# Minibinder variants against an actinomycete ABM domain protein

The target was an ABM domain-containing protein from Actinomycetes, possibly a single domain of it.

Target sequence: MIRVLVPTTVKQGDLAEVLRLYDELVTETRKEDGCINYELLQRTDNPCELVLAEEWESQEHLDAHTHTEHFVRLVEALDKLETAAPAQIFTKVL

The starting design was a helical minibinder of 89 residues: QELTEEEFEREYRRAIRQYREAWRQIAEAARREGISNALDNPDYRAEFRRQMREFRRFLRRLYRRAGEATRARFGRRLNYYLNRPDDDQ

Predicted structure:
Amino acid sequence: MIRVLVPTTVKQGDLAEVLRLYDELVTETRKEDGCINYELLQRTDNPCELVLAEEWESQEHLDAHTHTEHFVRLVEALDKLETAAPAQIFTKVL
Amino acid sequence: QELTEEEFEREYRRAIRQYREAWRQIAEAARREGISNALDNPDYRAEFRRQMREFRRFLRRLYRRAGEATRARFGRRLNYYLNRPDDDQ
């Protein structure tokens, strides 16, 4: 099992649109084979600081995810509005 | 020689289309053999892994030719492909 965290920062004026794009991304991604969890987290003390939290059955399921129509389209749109840190990929140890 | 942002995006989109088609062909081949999920079969999983390695190699070459601003703009998309050990398990 693979866990992924993607921290991202959004300008306050773009937050509503970013959340709409993520709503669609989360909805479509949860339908994918091998998606165990996919959710967007928001800091309680700074609503413009977000983290995309993912869990996949395998690296190959994550790779398949990255070629879906919804991933390619929606992440391209998000790239114009948010500043994402590099994805952090983990295995669970505890 | 540095690619412009437009040249980078064009090559990136072409590569994405090519590898989505490759995955579709793997899934269809598996389906013809009665395998409902190609990633559950060791041989199709290995073929998918090989295609992803070729895709990542192409993207690394493309990334090396991109300017700093282009790298920053496409960073999220490239992270999913390039932020991992090349092969070792």

The site centred on the target's largely helical stretch from Q59 to D79, which mixes acidic residues (E60, D63, E76, D79) with L62, T66, H67, F71 and V72. It extended to strand residue E54 and the loop from E82 to A87.

All structures and shifts in binding described here were computed, and none was measured. Each round was compared with the parent sequence, the best design up to that point.

## Round 1: W23M/F48Y/M52S

W23M/F48Y/M52S was predicted to diminish binding and was dropped. Binder W23 had rested against target H67, F48 against target E60, D63, A64 and H67, and M52 against target D63. The variant could not be placed reliably, so its contacts and the share of each change were unknown.

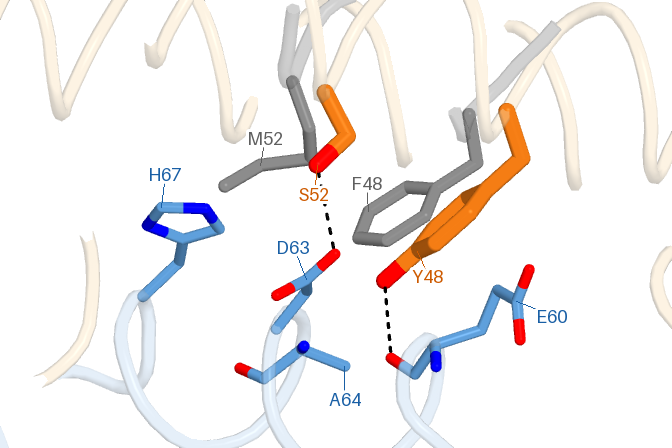
F48Y and M52S near target E60, D63, A64 and H67, with old side chains gray, new ones orange and target residues blue. These views use one predicted model apiece and draw its polar contacts as dashes; the text goes by what most predictions agree on, which may be fewer bonds.

## Round 2: N79F

N79F was superior by the score and entered the parent sequence. In binder helix 3, the asparagine had touched target P86 and A87, whereas the phenylalanine met only P86. Aromatic rings often sit well against proline, which may explain the gain. Binder Y19 also acquired a hydrogen bond to the target's D63 backbone.

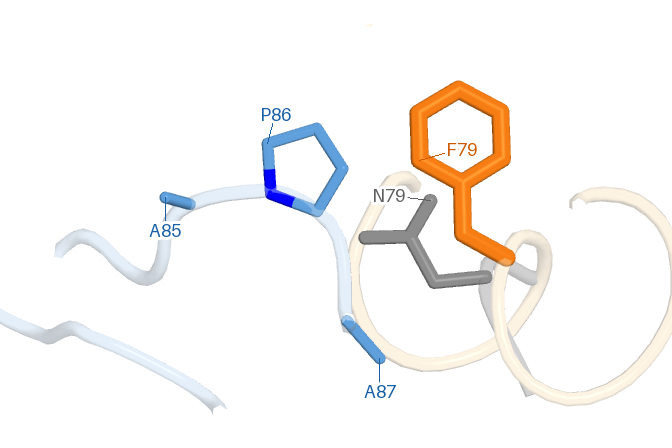
N79F beside target A85, P86 and A87.

## Round 3: R84A

R84A diminished predicted binding and was not kept. The arginine, in the loop after binder helix 3, had lain against target Q59 and formed a salt bridge with D63. Alanine only grazed target Q59 and I89. Binder R56 took up a bridge to D63, but binder Y19 and W23 lost their hydrogen bonds to the target.

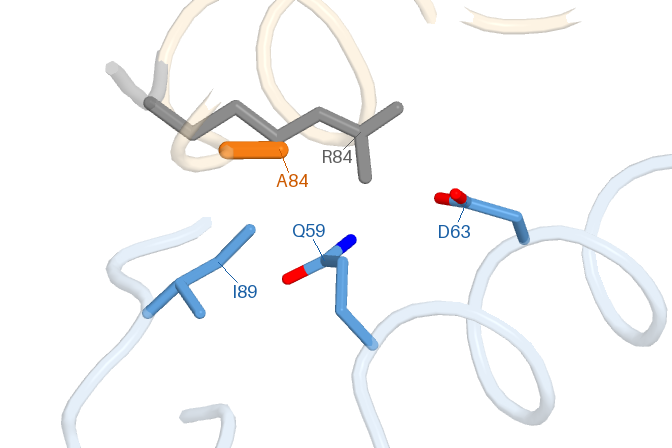
R84A with target Q59, D63 and I89.

## Round 4: L39E

By the score, L39E was inferior to the parent sequence. This binder loop leucine had covered target E60 and H61, while the glutamate reached only E60. Setting one acid beside another probably contributed, along with the lost nonpolar contact.

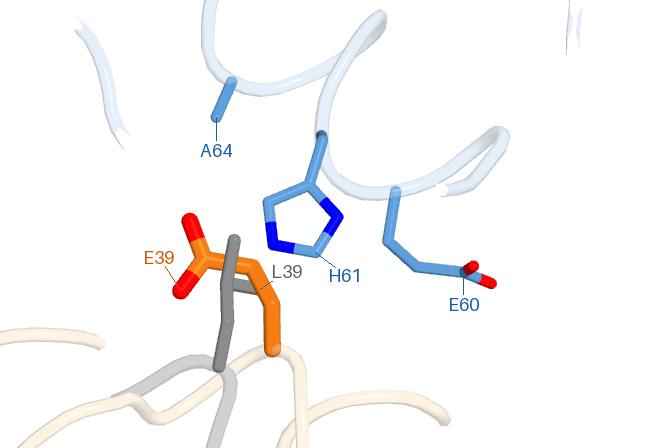
L39E near target E60, H61 and A64.

## Round 5: Y80Q

Y80Q was predicted to diminish binding sharply, and no dependable complex emerged. The tyrosine in binder helix 3 had hydrogen-bonded to target E54 while nestling among L62, T66, F71 and A87. Glutamine can form hydrogen bonds too, but presumably lacked the reach and broad ring to fill this space.

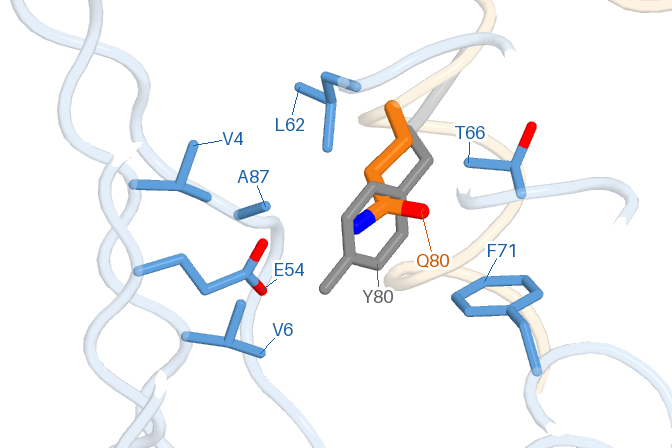
Y80Q among target E54, L62, T66, F71 and A87.

## Round 6: W23F/R77F/R84G

W23F/R77F/R84G was far inferior by the score. It removed the groups behind binder W23's hydrogen bond to target H67 and the salt bridges from binder R77 and R84 to target D79 and D63. Losing them together may have been too costly, but the modelled placement was too uncertain to show new contacts.

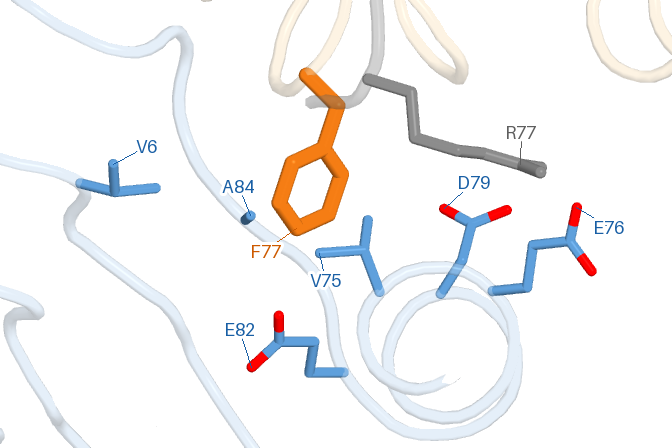
R77F near target V75, E76 and D79.

## Round 7: Y19E/R49N/R76E

Predicted binding was greatly diminished by Y19E/R49N/R76E, and the binder shifted on the target. Binder E19 still touched target H67 but lacked the tyrosine's bond to the D63 backbone. Binder N49 lost the salt bridge to target E60. At binder position 76, bonds to target Y22 and E82 gave way to a contact with P86. The added net negative charge probably suited this acidic site poorly.

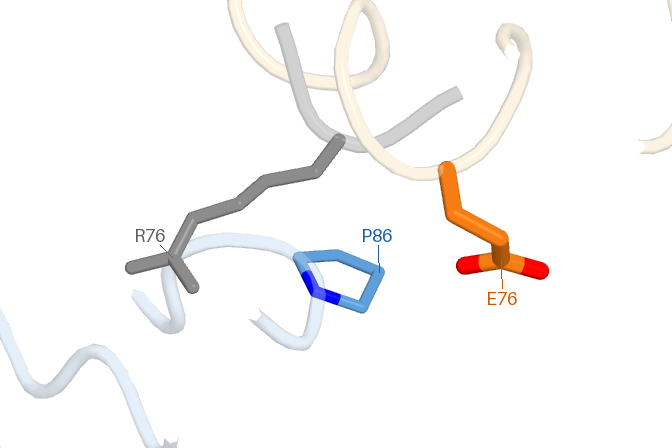
R76E near target P86, with the old binder laid onto the new pose.

## Round 8: R73A/R77K

R73A/R77K came out much inferior by the score, with no trustworthy placement. In binder helix 3, R73 had only skimmed target D79 and K80, while R77 had touched target V75 and formed a salt bridge with D79. Since lysine keeps the positive charge, these contacts did not readily explain so large a drop.

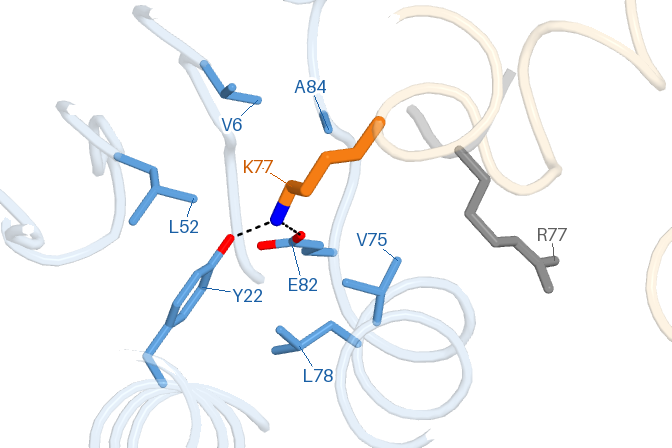
R77K with target Y22, V75, L78 and E82.

## Round 9: N37H/Y81A

N37H/Y81A was predicted to diminish binding and was set aside. In the binder loop, H37 touched target D33 without the asparagine's hydrogen bond. In helix 3, A81 made no lasting contact, where tyrosine had leaned on target T66 and bonded to its backbone. Either loss could have mattered.

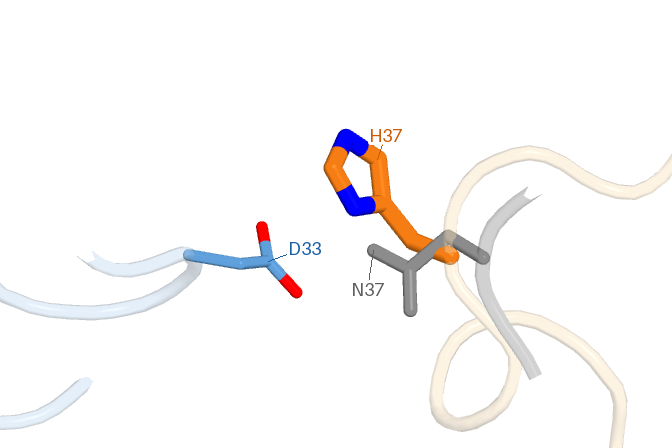
N37H beside target D33.

## Round 10: Y19M/R77Q/R84A

Y19M/R77Q/R84A was predicted to boost binding, and all three changes joined N79F in the parent sequence. Binder M19 stayed against target H67 without the old bond to the D63 backbone. Binder Q77 traded the salt bridge with target D79 for a hydrogen bond to the T66 backbone and contact with F71. Binder R56 again replaced R84 as the partner of target D63. Because R84A alone had been inferior, the gain probably came from the other changes or from the combination.

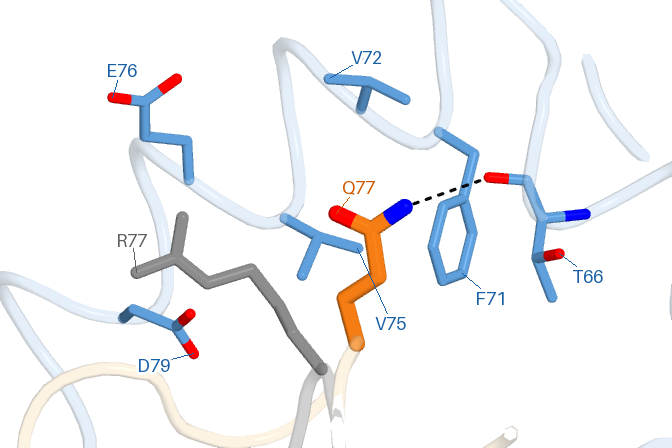
R77Q with target T66, F71, V75 and D79.

## Round 11: R73P

R73P proved inferior by the score. The arginine had held no persistent contact, and the proline merely brushed target D79. Proline tends to distort helices, which may be why binder Q77, further along helix 3, left target F71 and binder Y81 lost its hydrogen bond to target T66.

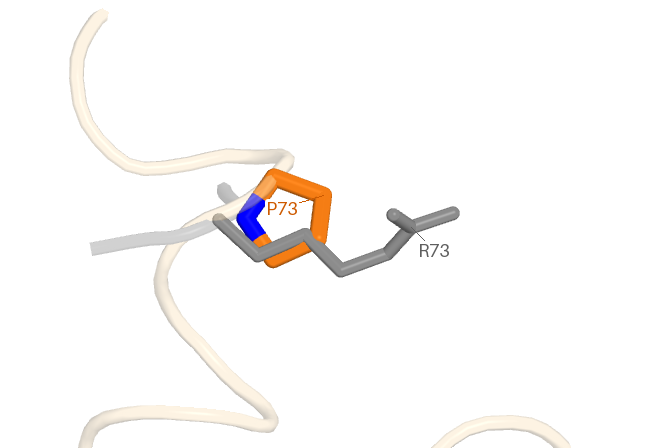
R73P, with no target residue close enough to be drawn.

## Round 12: F79L

F79L strongly diminished predicted binding. Both side chains lay against target P86, so the contacts did not account for the difference. Branched leucine may have matched that loop less well than a flat ring did.

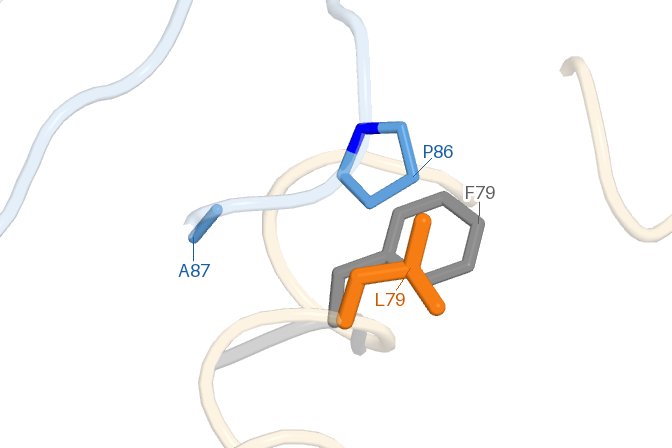
F79L beside target P86 and A87.

## Round 13: M52S

Taken alone, M52S was inferior by the score. The methionine in binder helix 2 had pressed against target D63, while serine scarcely reached D63 or H67. Binder F48 gained contact with target H67, apparently too little to make up for the shorter side chain.

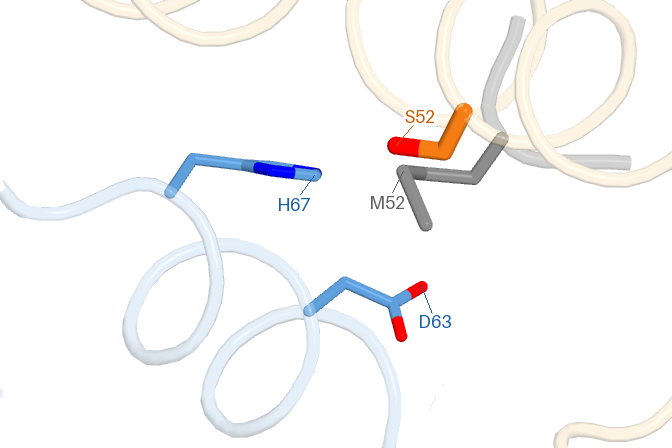
M52S near target D63 and H67.

## Round 14: I16R/F79S

I16R/F79S was predicted to boost binding greatly, and both changes passed into the parent sequence. Binder S79 kept contact with target P86, added A87 and hydrogen-bonded to the A87 backbone. In binder helix 1, R16 lightly touched target H67 and V72, where isoleucine had by then no stable contact. Binder Q77 gained a hydrogen bond to target D79 and left F71. The serine's backbone bond was a plausible cause, though neither change was tested alone.

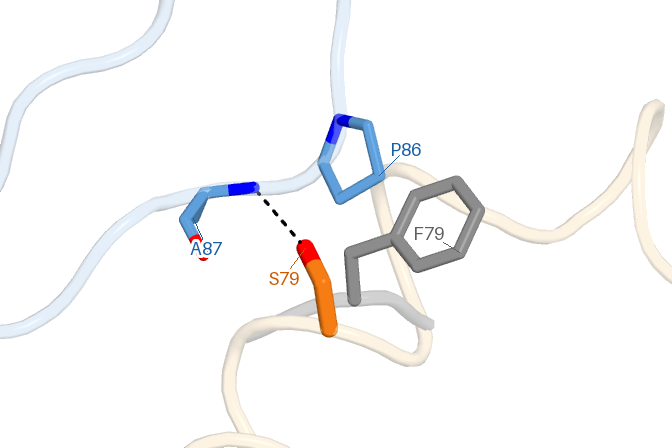
F79S beside target P86 and A87.

## Round 15: R20T/Y80I

With R20T/Y80I, predicted binding diminished. Binder T20 still hydrogen-bonded to target H67 but did not reach V72 as arginine had. Binder I80 retained target L62 and T66 while giving up F71, A87 and the bond to E54. This fitted a preference for tyrosine, although R20T may have shared the cost.

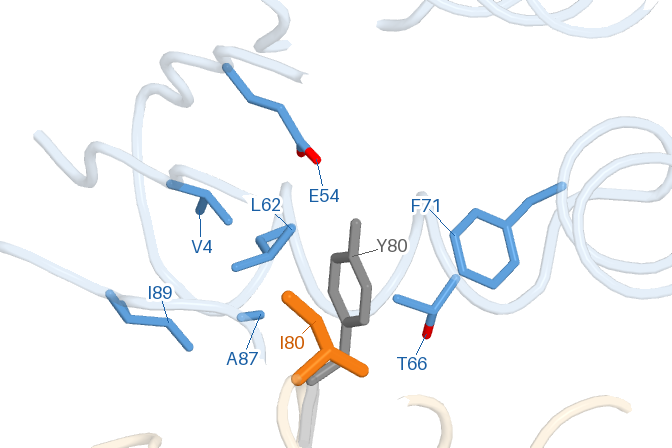
Y80I among target E54, L62, T66, F71 and A87.

## Round 16: Y81Q/A84F

Y81Q/A84F ranked as inferior by the score. Binder Q81 preserved a hydrogen bond to target T66 but lost the ring's contact with T66 and H67. Binder F84 settled against target Q59 and I89, which alanine had hardly reached. The missing ring at 81 may have outweighed that new contact, or the bulk at 84 may itself have been unfavorable.

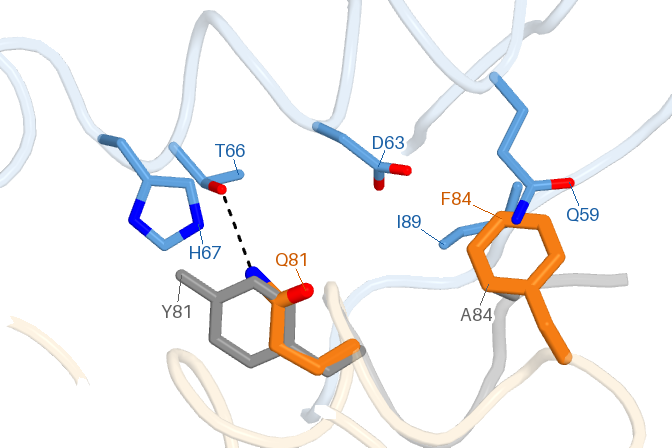
Y81Q and A84F with target Q59, T66, H67 and I89.

## Round 17: T4S

T4S left predicted binding about the same, and the parent sequence stood. Neither residue at this loop position near the binder's N-terminus engaged the target consistently.

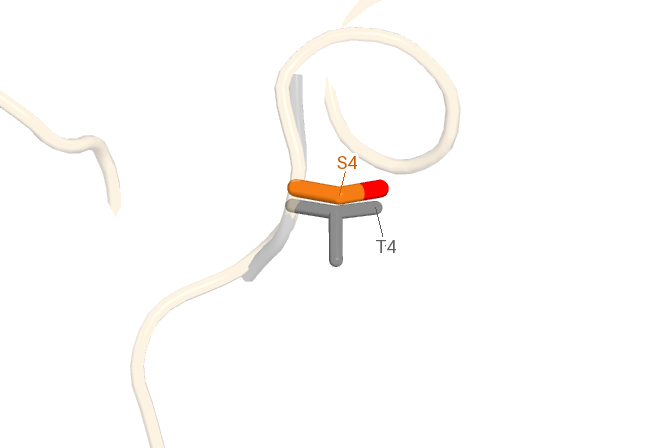
T4S, with no target residue near enough to appear.

## Round 18: R13E/S36P

R13E/S36P was roughly level by the score and was not adopted. Binder R13's salt bridge to target E76 disappeared, while binder loop position 36 had no regular contact before or after. Binder N37 also lost its hydrogen bond to target D33, suggesting that neither interaction contributed much here.

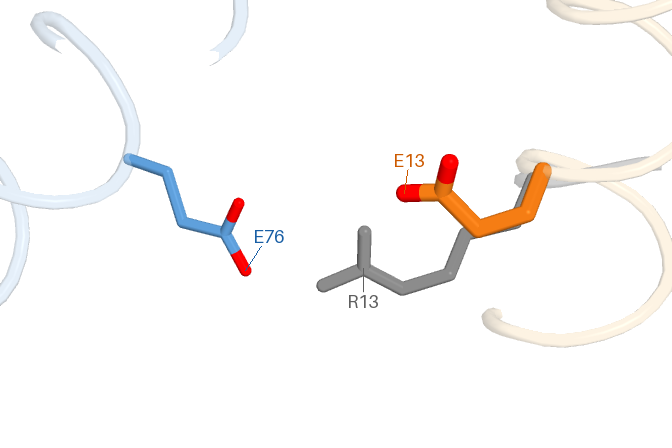
R13E near target E76.

## The resulting design

The best design was the parent sequence from round 14, carrying I16R/Y19M/R77Q/N79S/R84A relative to the start. It was far superior to the starting design by the score, and its interface was predicted with confidence.

Final sequence: QELTEEEFEREYRRARRQMREAWRQIAEAARREGISNALDNPDYRAEFRRQMREFRRFLRRLYRRAGEATRARFGRQLSYYLNAPDDDQ

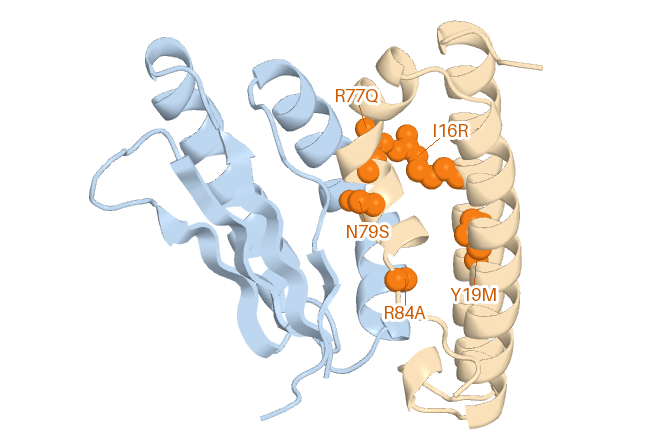
The final complex, with the target pale blue, the binder pale orange and side chains that differ from the start as orange spheres.

## What the predictions favored

The predictions favored a pair of tyrosines on binder helix 3. Y80 bonded to target E54 and lay among L62, T66, F71 and A87, while Y81 covered target T66 and H67. Every variant replacing either was inferior, though only Y80 was changed alone. At binder position 79, phenylalanine outranked asparagine and leucine, but the best design had a small serine bonded to the target's A87 backbone, introduced together with binder R16.

Around this core, the favored design met the target's acids with arginines: binder R45 and R49 at E60, R56 at D63, and R76 at D79 and E82. These were not tested singly, and not every salt bridge was needed, since binder R13 seemed dispensable and Q77 and A84 served in combination with M19. Nonpolar side chains were preferred at binder L39, against target E60 and H61, and at binder M52, against target D63 and H67.

The predictions argued against adding negative charge near target E60, shrinking binder position 52 to serine, removing the tyrosine rings at 80 and 81, and putting proline into helix 3.